A nanobody against the helical face of a DUF6894 protein

The surface this nanobody covers is a mixed one. Helical residues offer greasy patches broken up by charged side chains, and beside them runs a loop that is acidic at one end and nonpolar at the other. The target is a DUF6894 domain-containing protein from Bradyrhizobium, and the binder is a single-domain antibody fragment that meets it with all three of its loops and part of its framework. Structures and binding changes alike were computed, and no measurement has confirmed them.

Target sequence: MPKYFFDHHSNTSIEIDDDGIDLPDVDAARRLALEALGQSVLDGAPRSLMGRLAIEVRDPHGPILRASATVVLEEL
Starting nanobody sequence: DVQLVESGGGLVQPGGSLRLSCAASESLLNFFVMAWYRQGPGEQRELVAVISLGGLQIYADSVKGRFTISRDNAKNMVYLLMSNLRPEDTAVYYCNRGNKDPWGQGTQVTVSS

The two are predicted to dock like this:
Amino acid sequence: MPKYFFDHHSNTSIEIDDDGIDLPDVDAARRLALEALGQSVLDGAPRSLMGRLAIEVRDPHGPILRASATVVLEEL
Amino acid sequence: DVQLVESGGGLVQPGGSLRLSCAASESLLNFFVMAWYRQGPGEQRELVAVISLGGLQIYADSVKGRFTISRDNAKNMVYLLMSNLRPEDTAVYYCNRGNKDPWGQGTQVTVSS
């Protein structure tokens, strides 16, 4: 079963996943990356984390996909 | 360190059902995922199911449609509902936070007539 690594990127930090997670296939990794991206937005809300957030997925051979979002809050 | 205690295993006939439980010593909200693994005699430990913080469920092909992973964050519990059990499901089952130390002792599931 392939191993996938989920690195968390923000404007303030990069958290490298050294341990990884075994998943059945790349479709599972895609689904988990998108969910993790959404969770990063939620986790950042109390700290007013703005700007670019991304989840970069790696397998043992290197990066395979990146899920990203940009958080913008505008005062009106 | 988190402590993980698996329970609910036992002897069951083919076609039967069991529900495994995993008690965590700290909040499940601290972990990216929770997962169930299993290890048969002389085999490597293999992934069975994963559940994310948001409730996304991912299953190994061998158990898809038969097993259901769930979590109760208020009780710090993770569950594996196993249905339509087969002899090849016989293994020691472990919960874990995604193939990371520490591991619990596991719970034995034996499917035999």
């Amino acid at each position: 079963m392939p191993k996938y690594f989920f690195d968390h990127h923000s404007n303030t930090s990069i958290e490298i996943d050294d341990d990884g997670i075994d998943l059945p296939d790349v479709d599972a990794a895609r689904r988990l990356a998108l969910e993790a991206l959404g969770q990063s937005v939620l986790d950042g809300a109390p700290r007013s984390l703005m700007g670019r957030l991304a989840i970069e997925v790696r397998d043992p051979h290197g990066p395979i996909l990146r899920a990203s979002a940009t958080v913008v809050l505008e005062e009106l | 360190d988190v402590q993980l205690v698996e329970s609910g295993g036992g002897l069951v006939q083919p076609g039967g059902s069991l529900r495994l439980s995993c008690a965590a010593s700290e909040s499940l909200l601290n972990f990216f995922v929770m997962a169930w693994y299993r290890q048969g005699p002389g085999e490597q430990r293999e992934l069975v199911a994963v559940i994310s913080l948001g409730g996304l469920q991912i299953y190994a092909d061998s158990v898809k449609g038969r097993f259901t992973i769930s979590r109760d964050n208020a009780k710090n519990m993770v569950y594996l509902l196993m249905s339509n059990l087969r002899p090849e499901d016989t293994a020691v089952y472990y919960c874990n936070r995604g193939n990371k130390d520490p591991w619990g002792q596991g719970t034995q599931v034996t499917v035999s007539s």

Residue numbers simply count along each chain, so they do not follow a standard antibody scheme. On the target, the helical part of the site includes Ala28, Arg31, Leu32, Glu35, Ala36 and Gln39, and the loop runs from Asp19 to Pro24, with Met1 close by. In the starting model, the binder's Phe32 and Val33 in CDR1 cover target Ile21 and Leu32. CDR2 lies along the helical residues, with Ser52 hydrogen-bonded to Glu35 and Ile58 resting against Leu23, Pro24 and Ala28. In CDR3, Lys100 pairs with Asp19. Below, the parent sequence always means the best design so far.

The first mutant carries two CDR2 substitutions, Gly54 to Ala and Ile58 to Phe. It is predicted to bind more tightly than the starting design and becomes the parent sequence. Ala54 keeps the backbone hydrogen bond to target Glu35 and adds side-chain contact with it. Phe58 stays on Pro24 and Ala28 and reaches Arg31, though it gives up Leu23, which the binder's Val50 now touches. A larger nonpolar surface at 58 probably helps, but the pair does not show which change matters more.

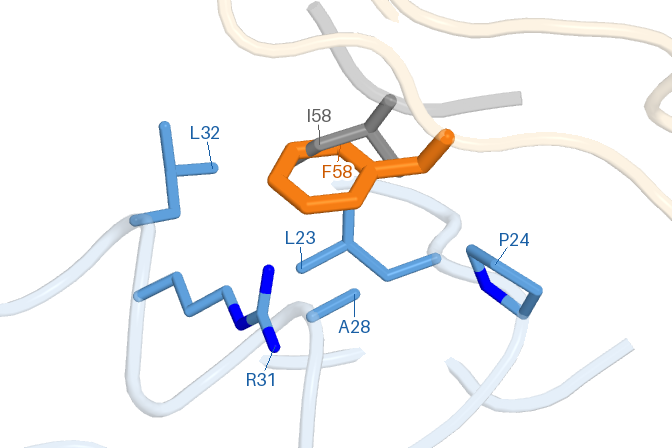
Ile58 to Phe near target residues Leu23, Pro24, Ala28, Arg31 and Leu32, with the old side chain in gray, the new one in orange and the target in blue. Throughout, dashed lines are the polar contacts of just the one model drawn; the text goes by what most predictions agree on, which may be fewer bonds.

The next mutant combines Ser52 to Arg with Phe58 to Leu, both in CDR2. It ranks much lower than the parent sequence, which stays in place. Ser52 had a hydrogen bond to Glu35, and Phe58 covered Pro24, Ala28 and Arg31. The model of the mutant is too uncertain to read new contacts from. Arg could in principle pair with Glu35, but it is far bulkier than Ser, and Leu lacks the flat ring of Phe; either change could be to blame.

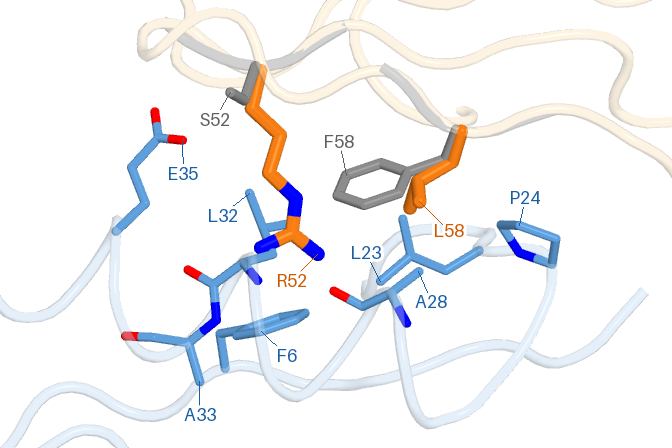
Ser52 to Arg and Phe58 to Leu, laid onto the earlier design's pose, near target Leu23, Pro24, Ala28, Leu32 and Glu35.

Leu56 to Phe in CDR2 is then joined with Gly98 to Tyr in CDR3. Computed binding goes down by a wide margin, and the parent sequence is kept. Leu56 had been resting on target Arg31, while Gly98 made only slight contact with Gly20 and Ile21. No reliable placement emerges for either new side chain. Both are large aromatics replacing something smaller, so crowding is a fair suspicion, though the pair cannot say where.

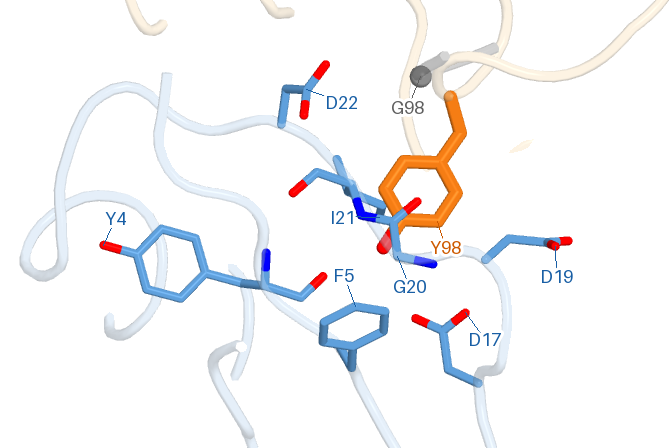
Gly98 to Tyr, laid onto the earlier design's pose, near target Asp19, Gly20, Ile21 and Asp22.

In CDR1, Val33 to Met is tested alone. The substitution is computed to be strongly unfavorable, so Val33 remains. Val33 touches both Ile21 and Leu32 of the target, whereas Met33 holds on to Ile21 only. Both side chains are nonpolar, which suggests that size and shape matter here: the longer, more flexible Met seems to suit this spot less well than compact Val.

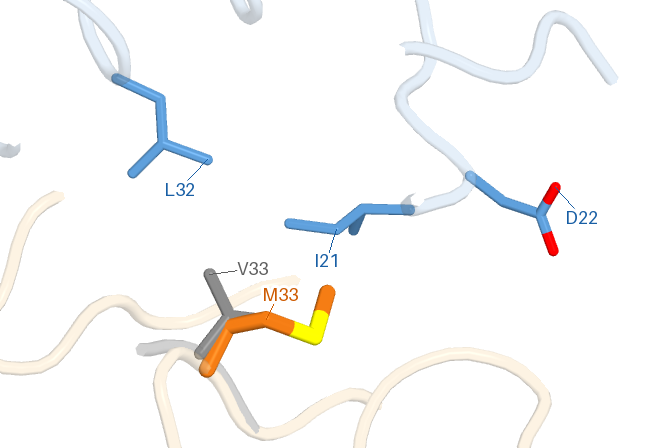
Val33 to Met near target residues Ile21, Asp22 and Leu32.

Another pair brings Phe32 to Leu in CDR1 and Ala54 to Glu in CDR2. This mutant underperforms the parent sequence in silico and is not carried forward. Phe32 had covered Phe6, Ile21, Leu32 and Ala36; Leu32 of the binder keeps only the target's Ile21 and Leu32. Glu54 retains the contacts Ala54 had with Glu35, but it sets two negative charges near each other. Lost ring contact and charge repulsion are both plausible causes, and the pair leaves them tangled.

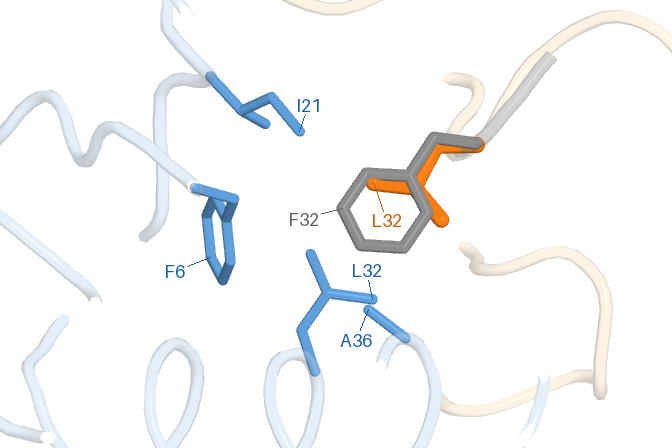
Phe32 to Leu near target residues Phe6, Ile21, Leu32 and Ala36.

Leu53 to Ser in CDR2 comes together with Gly98 to Phe in CDR3. The pair is predicted to bind far more weakly, and the parent sequence holds. Leu53 had contributed side-chain contact with Gln39 and a backbone hydrogen bond to Glu35, and Gly98 touched the target lightly. The mutant's contacts cannot be read with confidence. Ser offers less nonpolar surface than Leu, and Phe is much larger than Gly, so either could contribute.

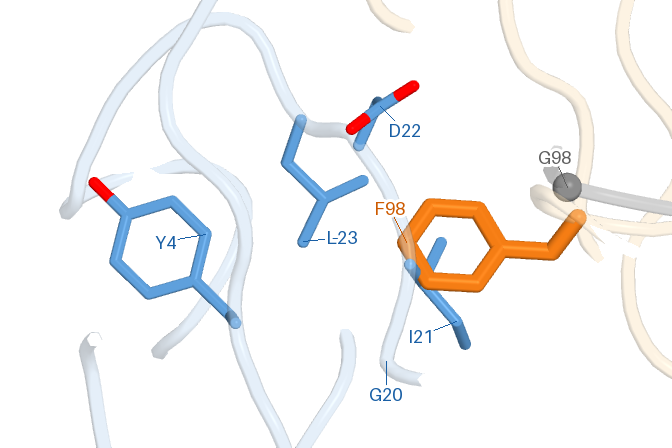
Gly98 to Phe, laid onto the earlier design's pose, near target Gly20, Ile21, Asp22 and Leu23.

Two more CDR2 substitutions, Val50 to Gly and Ala54 to Pro, are made at once. Relative to the parent sequence, which is retained, the mutant ranks far lower. Val50 had touched target Leu23, and Ala54 had met Glu35 through both backbone and side chain. The new model gives no dependable contacts at either position. Gly removes the nonpolar side chain at 50 and Pro stiffens the backbone at 54, but their separate costs are unknown.

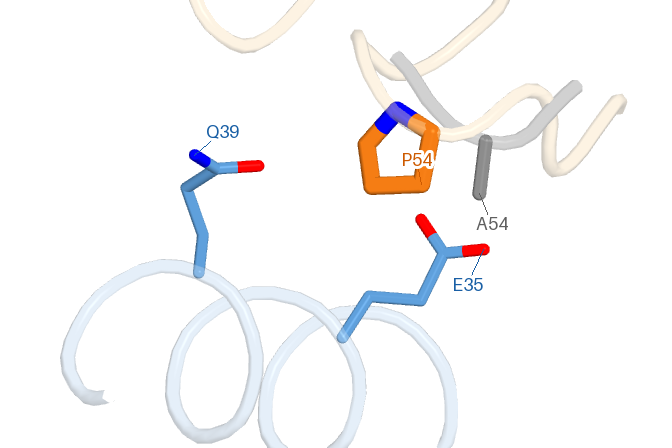
Ala54 to Pro near target residues Glu35 and Gln39.

Next, neighboring CDR2 residues change together: Ser52 to Tyr and Leu53 to His. Computed binding drops sharply, leaving the parent sequence as it was. What was at stake was the hydrogen bond from Ser52 to Glu35, plus Leu53's contact with Gln39 and its backbone hydrogen bond to Glu35. Neither replacement settles into a trustworthy position. Tyr is much larger than Ser and His more polar than Leu, so bulk, polarity or both may be at fault.

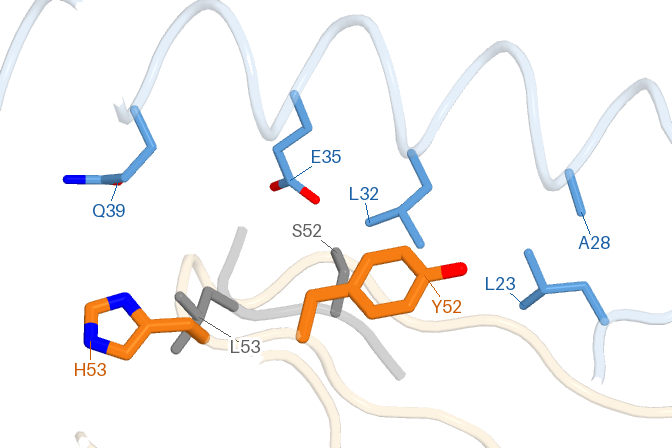
Ser52 to Tyr and Leu53 to His near target residues Leu32, Glu35 and Gln39.

Asn99 to Tyr, in CDR3, is a single substitution. It is computed to be unfavorable, and Asn99 stays. Asn99 has only slight contact with the target's Lys3 and Asp22, and Tyr99 has much the same. The added ring therefore appears to gain nothing from its size, but the contacts alone do not explain why the prediction gets worse.

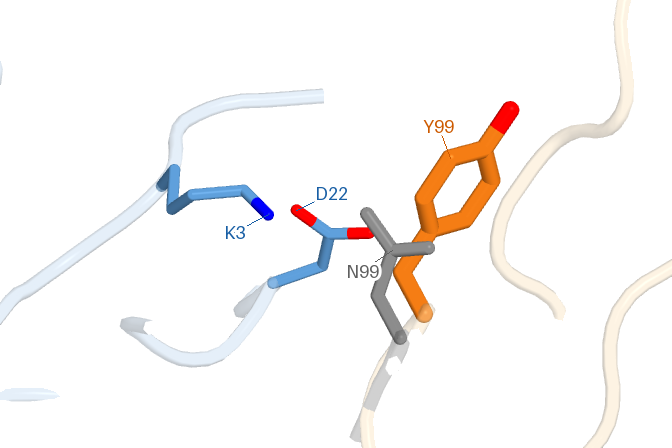
Asn99 to Tyr near target residues Lys3 and Asp22.

Leu56 to Phe, seen earlier in a pair, now stands alone. The mutant ranks lower than the parent sequence, which is kept. Where Leu56 rests firmly on Arg31, Phe56 only grazes Arg31 and Glu35, so the bulkier ring seems to fit less well. The loss is plain but smaller than that of the earlier pair, which hints that Gly98 to Tyr added harm of its own.

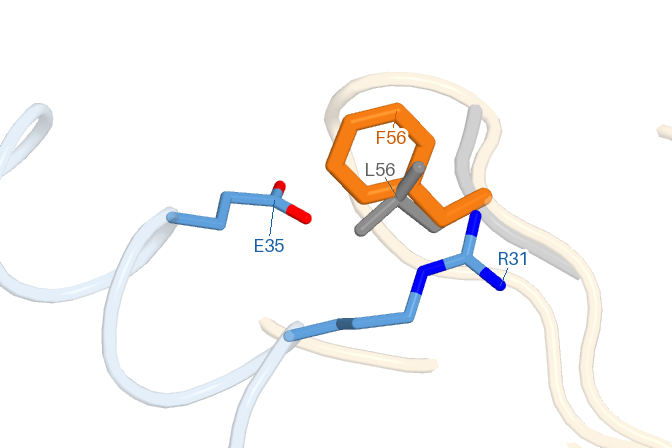
Leu56 to Phe near target residues Arg31 and Glu35.

Phe58 to Tyr adds a single hydroxyl group to the CDR2 ring. The predicted cost is large, and Phe58 is retained. Phe58 sits against Pro24, Ala28 and Arg31, while the position of Tyr58 cannot be modelled with confidence. Since the two side chains are otherwise alike, the likeliest reason is that a polar group is poorly accommodated in this mostly nonpolar spot.

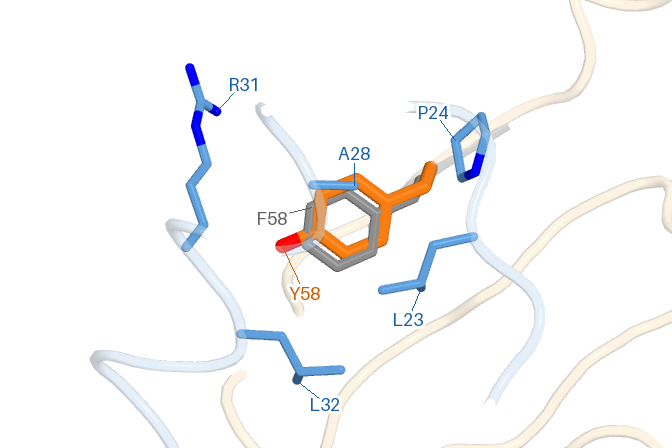
Phe58 to Tyr near target residues Leu23, Pro24, Ala28, Arg31 and Leu32.

Ser52 to Thr in CDR2 is paired with Lys100 to Pro in CDR3. Computed binding is essentially unchanged, and the parent sequence stays. Thr52 preserves the hydrogen bond to Glu35 and adds contact with Leu32, as expected of a side chain that keeps the hydroxyl and gains a methyl. Pro100 still touches Asp19 but has no positive charge to offer it. Phe58 also picks up Leu23. Small gains and losses may be cancelling out.

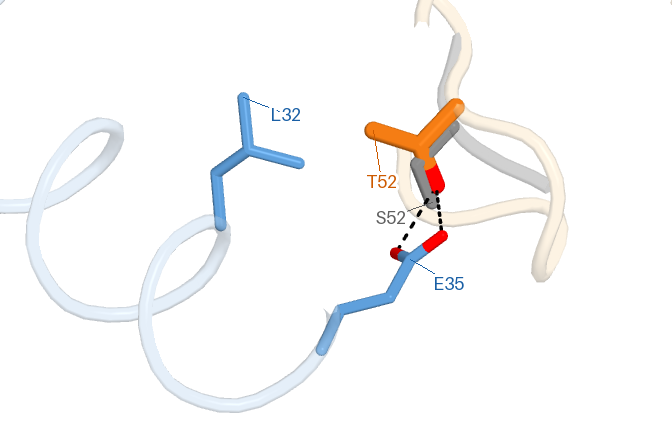
Ser52 to Thr near target residues Leu32 and Glu35.

Phe58 to Arg puts a positive charge where the CDR2 ring had been. This mutant is predicted to bind much more weakly, so the parent sequence is unchanged. Phe58's contacts were with Pro24, Ala28 and Arg31, and no clear position is found for Arg58. A charged side chain is a poor match for the nonpolar neighbors, and Arg31 carries the same charge.

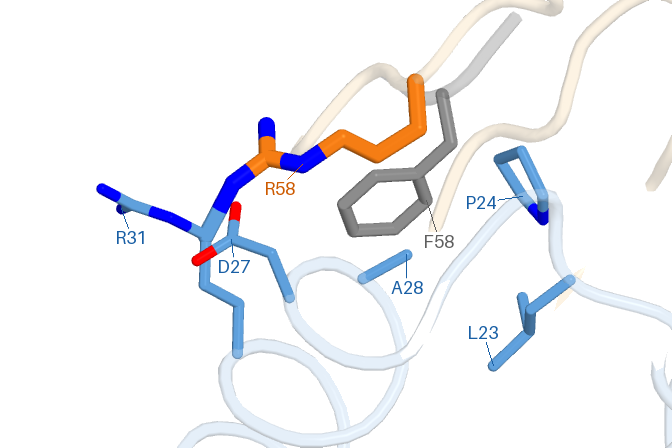
Phe58 to Arg near target residues Pro24, Asp27, Ala28 and Arg31.

Phe32 to Tyr in CDR1 is combined with Asn99 to Tyr in CDR3. The double mutant underperforms in silico, and neither substitution is adopted. Tyr32 loses the steady hold Phe32 had on Phe6, Ile21, Leu32 and Ala36, and Tyr99 just brushes Asp22. New contacts appear elsewhere, including a salt bridge from Lys100 to Asp19, yet they do not make up the difference. Tyr99 was already unfavorable alone, so the share due to Tyr32 is unclear.

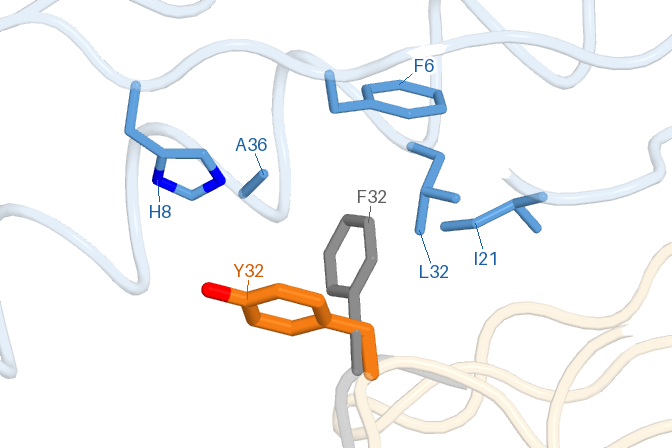
Phe32 to Tyr near target residues Phe6, Ile21, Leu32 and Ala36.

In CDR3, Asn99 to Ser and Lys100 to Arg are introduced side by side. Computed binding goes up, and this mutant becomes the new parent sequence. Asn99 had only grazed Lys3 and Asp22; Ser99 forms a hydrogen bond to Asp22. Arg100 keeps Lys100's contact with Asp19, adds a salt bridge to it, and hydrogen-bonds to the backbone of Gly20. Polar and positive groups suit this acidic stretch, though the credit cannot be divided.

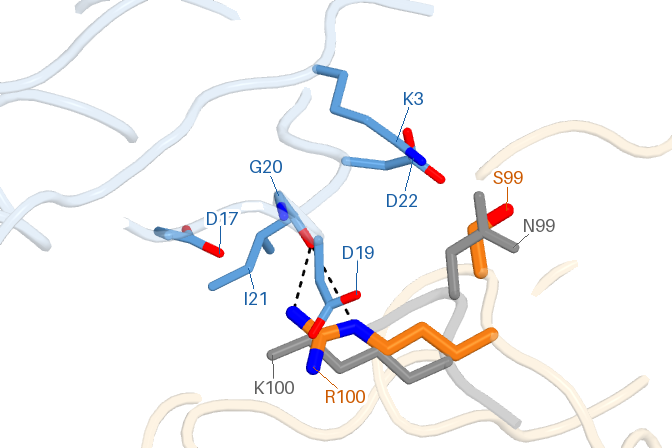
Asn99 to Ser and Lys100 to Arg near target residues Lys3, Asp19, Gly20 and Asp22.

Ala54 to Gly restores the starting residue at that CDR2 position. The mutant ranks about level with the parent sequence, which keeps Ala54. Gly54 loses the side-chain contact with Glu35 but retains the backbone hydrogen bond, while Leu56 gains contact with Glu35 and Phe58 with Leu23. Because this methyl group makes little difference here, the earlier gain from changing 54 and 58 together probably came mostly from Phe58.

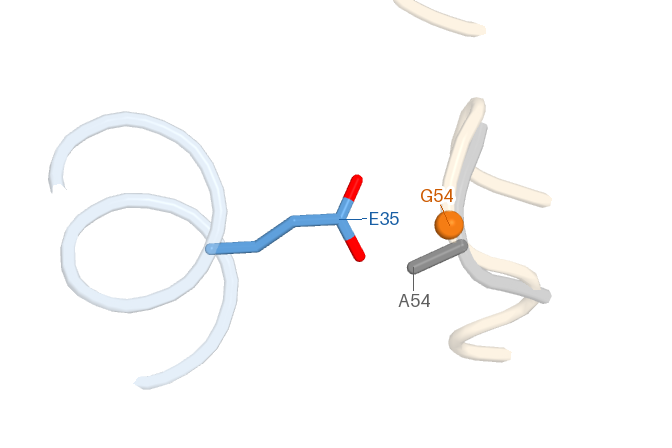
Ala54 to Gly near target residue Glu35.

Phe58 to Ile and Ser99 to Asn take two positions back to their starting residues. The pair is computed to be unfavorable, and the parent sequence keeps Phe58 and Ser99. Ile58 still touches Pro24 and Ala28 but not Arg31, and Asn99 falls back to slight contact in place of the hydrogen bond to Asp22. Tyr37 also loses its contacts with Asp22, despite a new salt bridge from Arg100 to Asp17. Both reversals remove contacts, and either may matter.

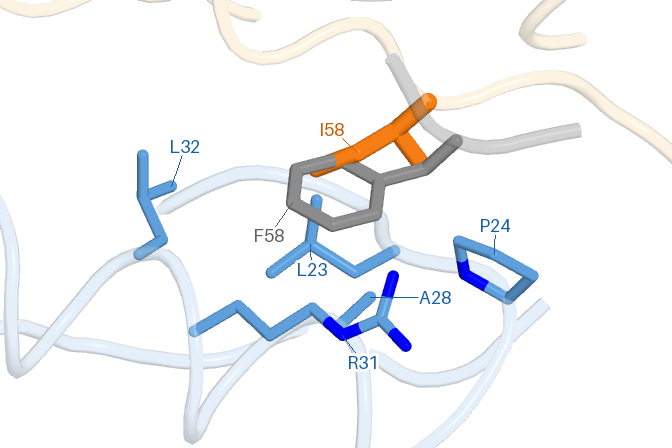
Phe58 to Ile near target residues Leu23, Pro24, Ala28, Arg31 and Leu32.

Gly98 to Ser makes a small change in CDR3. It outperforms the parent sequence in silico and is carried forward. Gly98 barely met Gly20; Ser98 makes light contact with Gly20 and Asp22, and Phe58 regains Leu23. These shifts are modest and do not fully account for the gain, though a small polar side chain is at least compatible with this part of the loop.

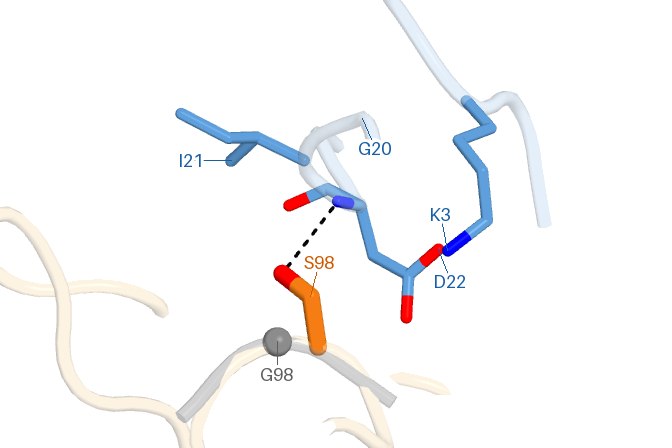
Gly98 to Ser near target residues Lys3, Gly20, Ile21 and Asp22.

That mutant is the best design overall. It differs from the starting nanobody by Gly54 to Ala, Ile58 to Phe, Gly98 to Ser, Asn99 to Ser and Lys100 to Arg, and it is predicted to bind far more tightly than that starting point.

Final nanobody sequence: DVQLVESGGGLVQPGGSLRLSCAASESLLNFFVMAWYRQGPGEQRELVAVISLAGLQFYADSVKGRFTISRDNAKNMVYLLMSNLRPEDTAVYYCNRSSRDPWGQGTQVTVSS

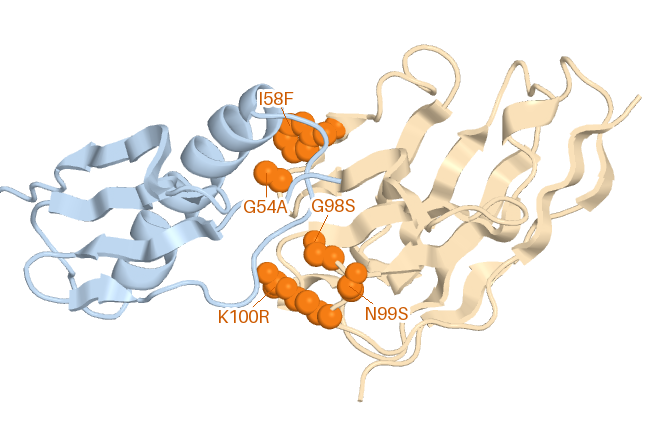
The whole final complex, with the target in pale blue, the binder in pale orange and the side chains that differ from the start as orange spheres.

What does this target want from a binder? Above all, the predictions favor a nonpolar aromatic at 58, set against Leu23, Pro24, Ala28, Arg31 and Leu32. Phe is the best choice seen there: Tyr and Arg are each strongly unfavorable alone, and Leu and Ile appear only in losing pairs.

Around it, the predictions favor compact nonpolar side chains: Val rather than Met at 33, and Leu rather than Phe at 56. Phe32 covers a greasy patch, and both pairs that replace it rank lower, though neither isolates it. Val50 and Leu53 also look worth keeping, with the same caution.

Facing Glu35, position 52 favors a small side chain with a hydroxyl. Ser works and Thr appears tolerated, whereas Arg and Tyr occur only in pairs that fail badly in the predictions. At 54, Ala and Gly are nearly equivalent, while Glu and Pro appear only in losing pairs.

Near the acidic loop, the predictions favor modest polar groups and a positive charge: Ser at 98, Ser at 99 and Arg at 100. The evidence for the last two is joint, and the final model shows Arg100 in contact with Asp19 without repeating the salt bridge or the Ser99 hydrogen bond. Tyr at 99 is best avoided, and large aromatics at 98 look risky. The broad lesson is to fill the nonpolar patch with a well-fitting ring, keep the side chains facing Glu35 small, and meet the acidic loop with small polar or basic residues.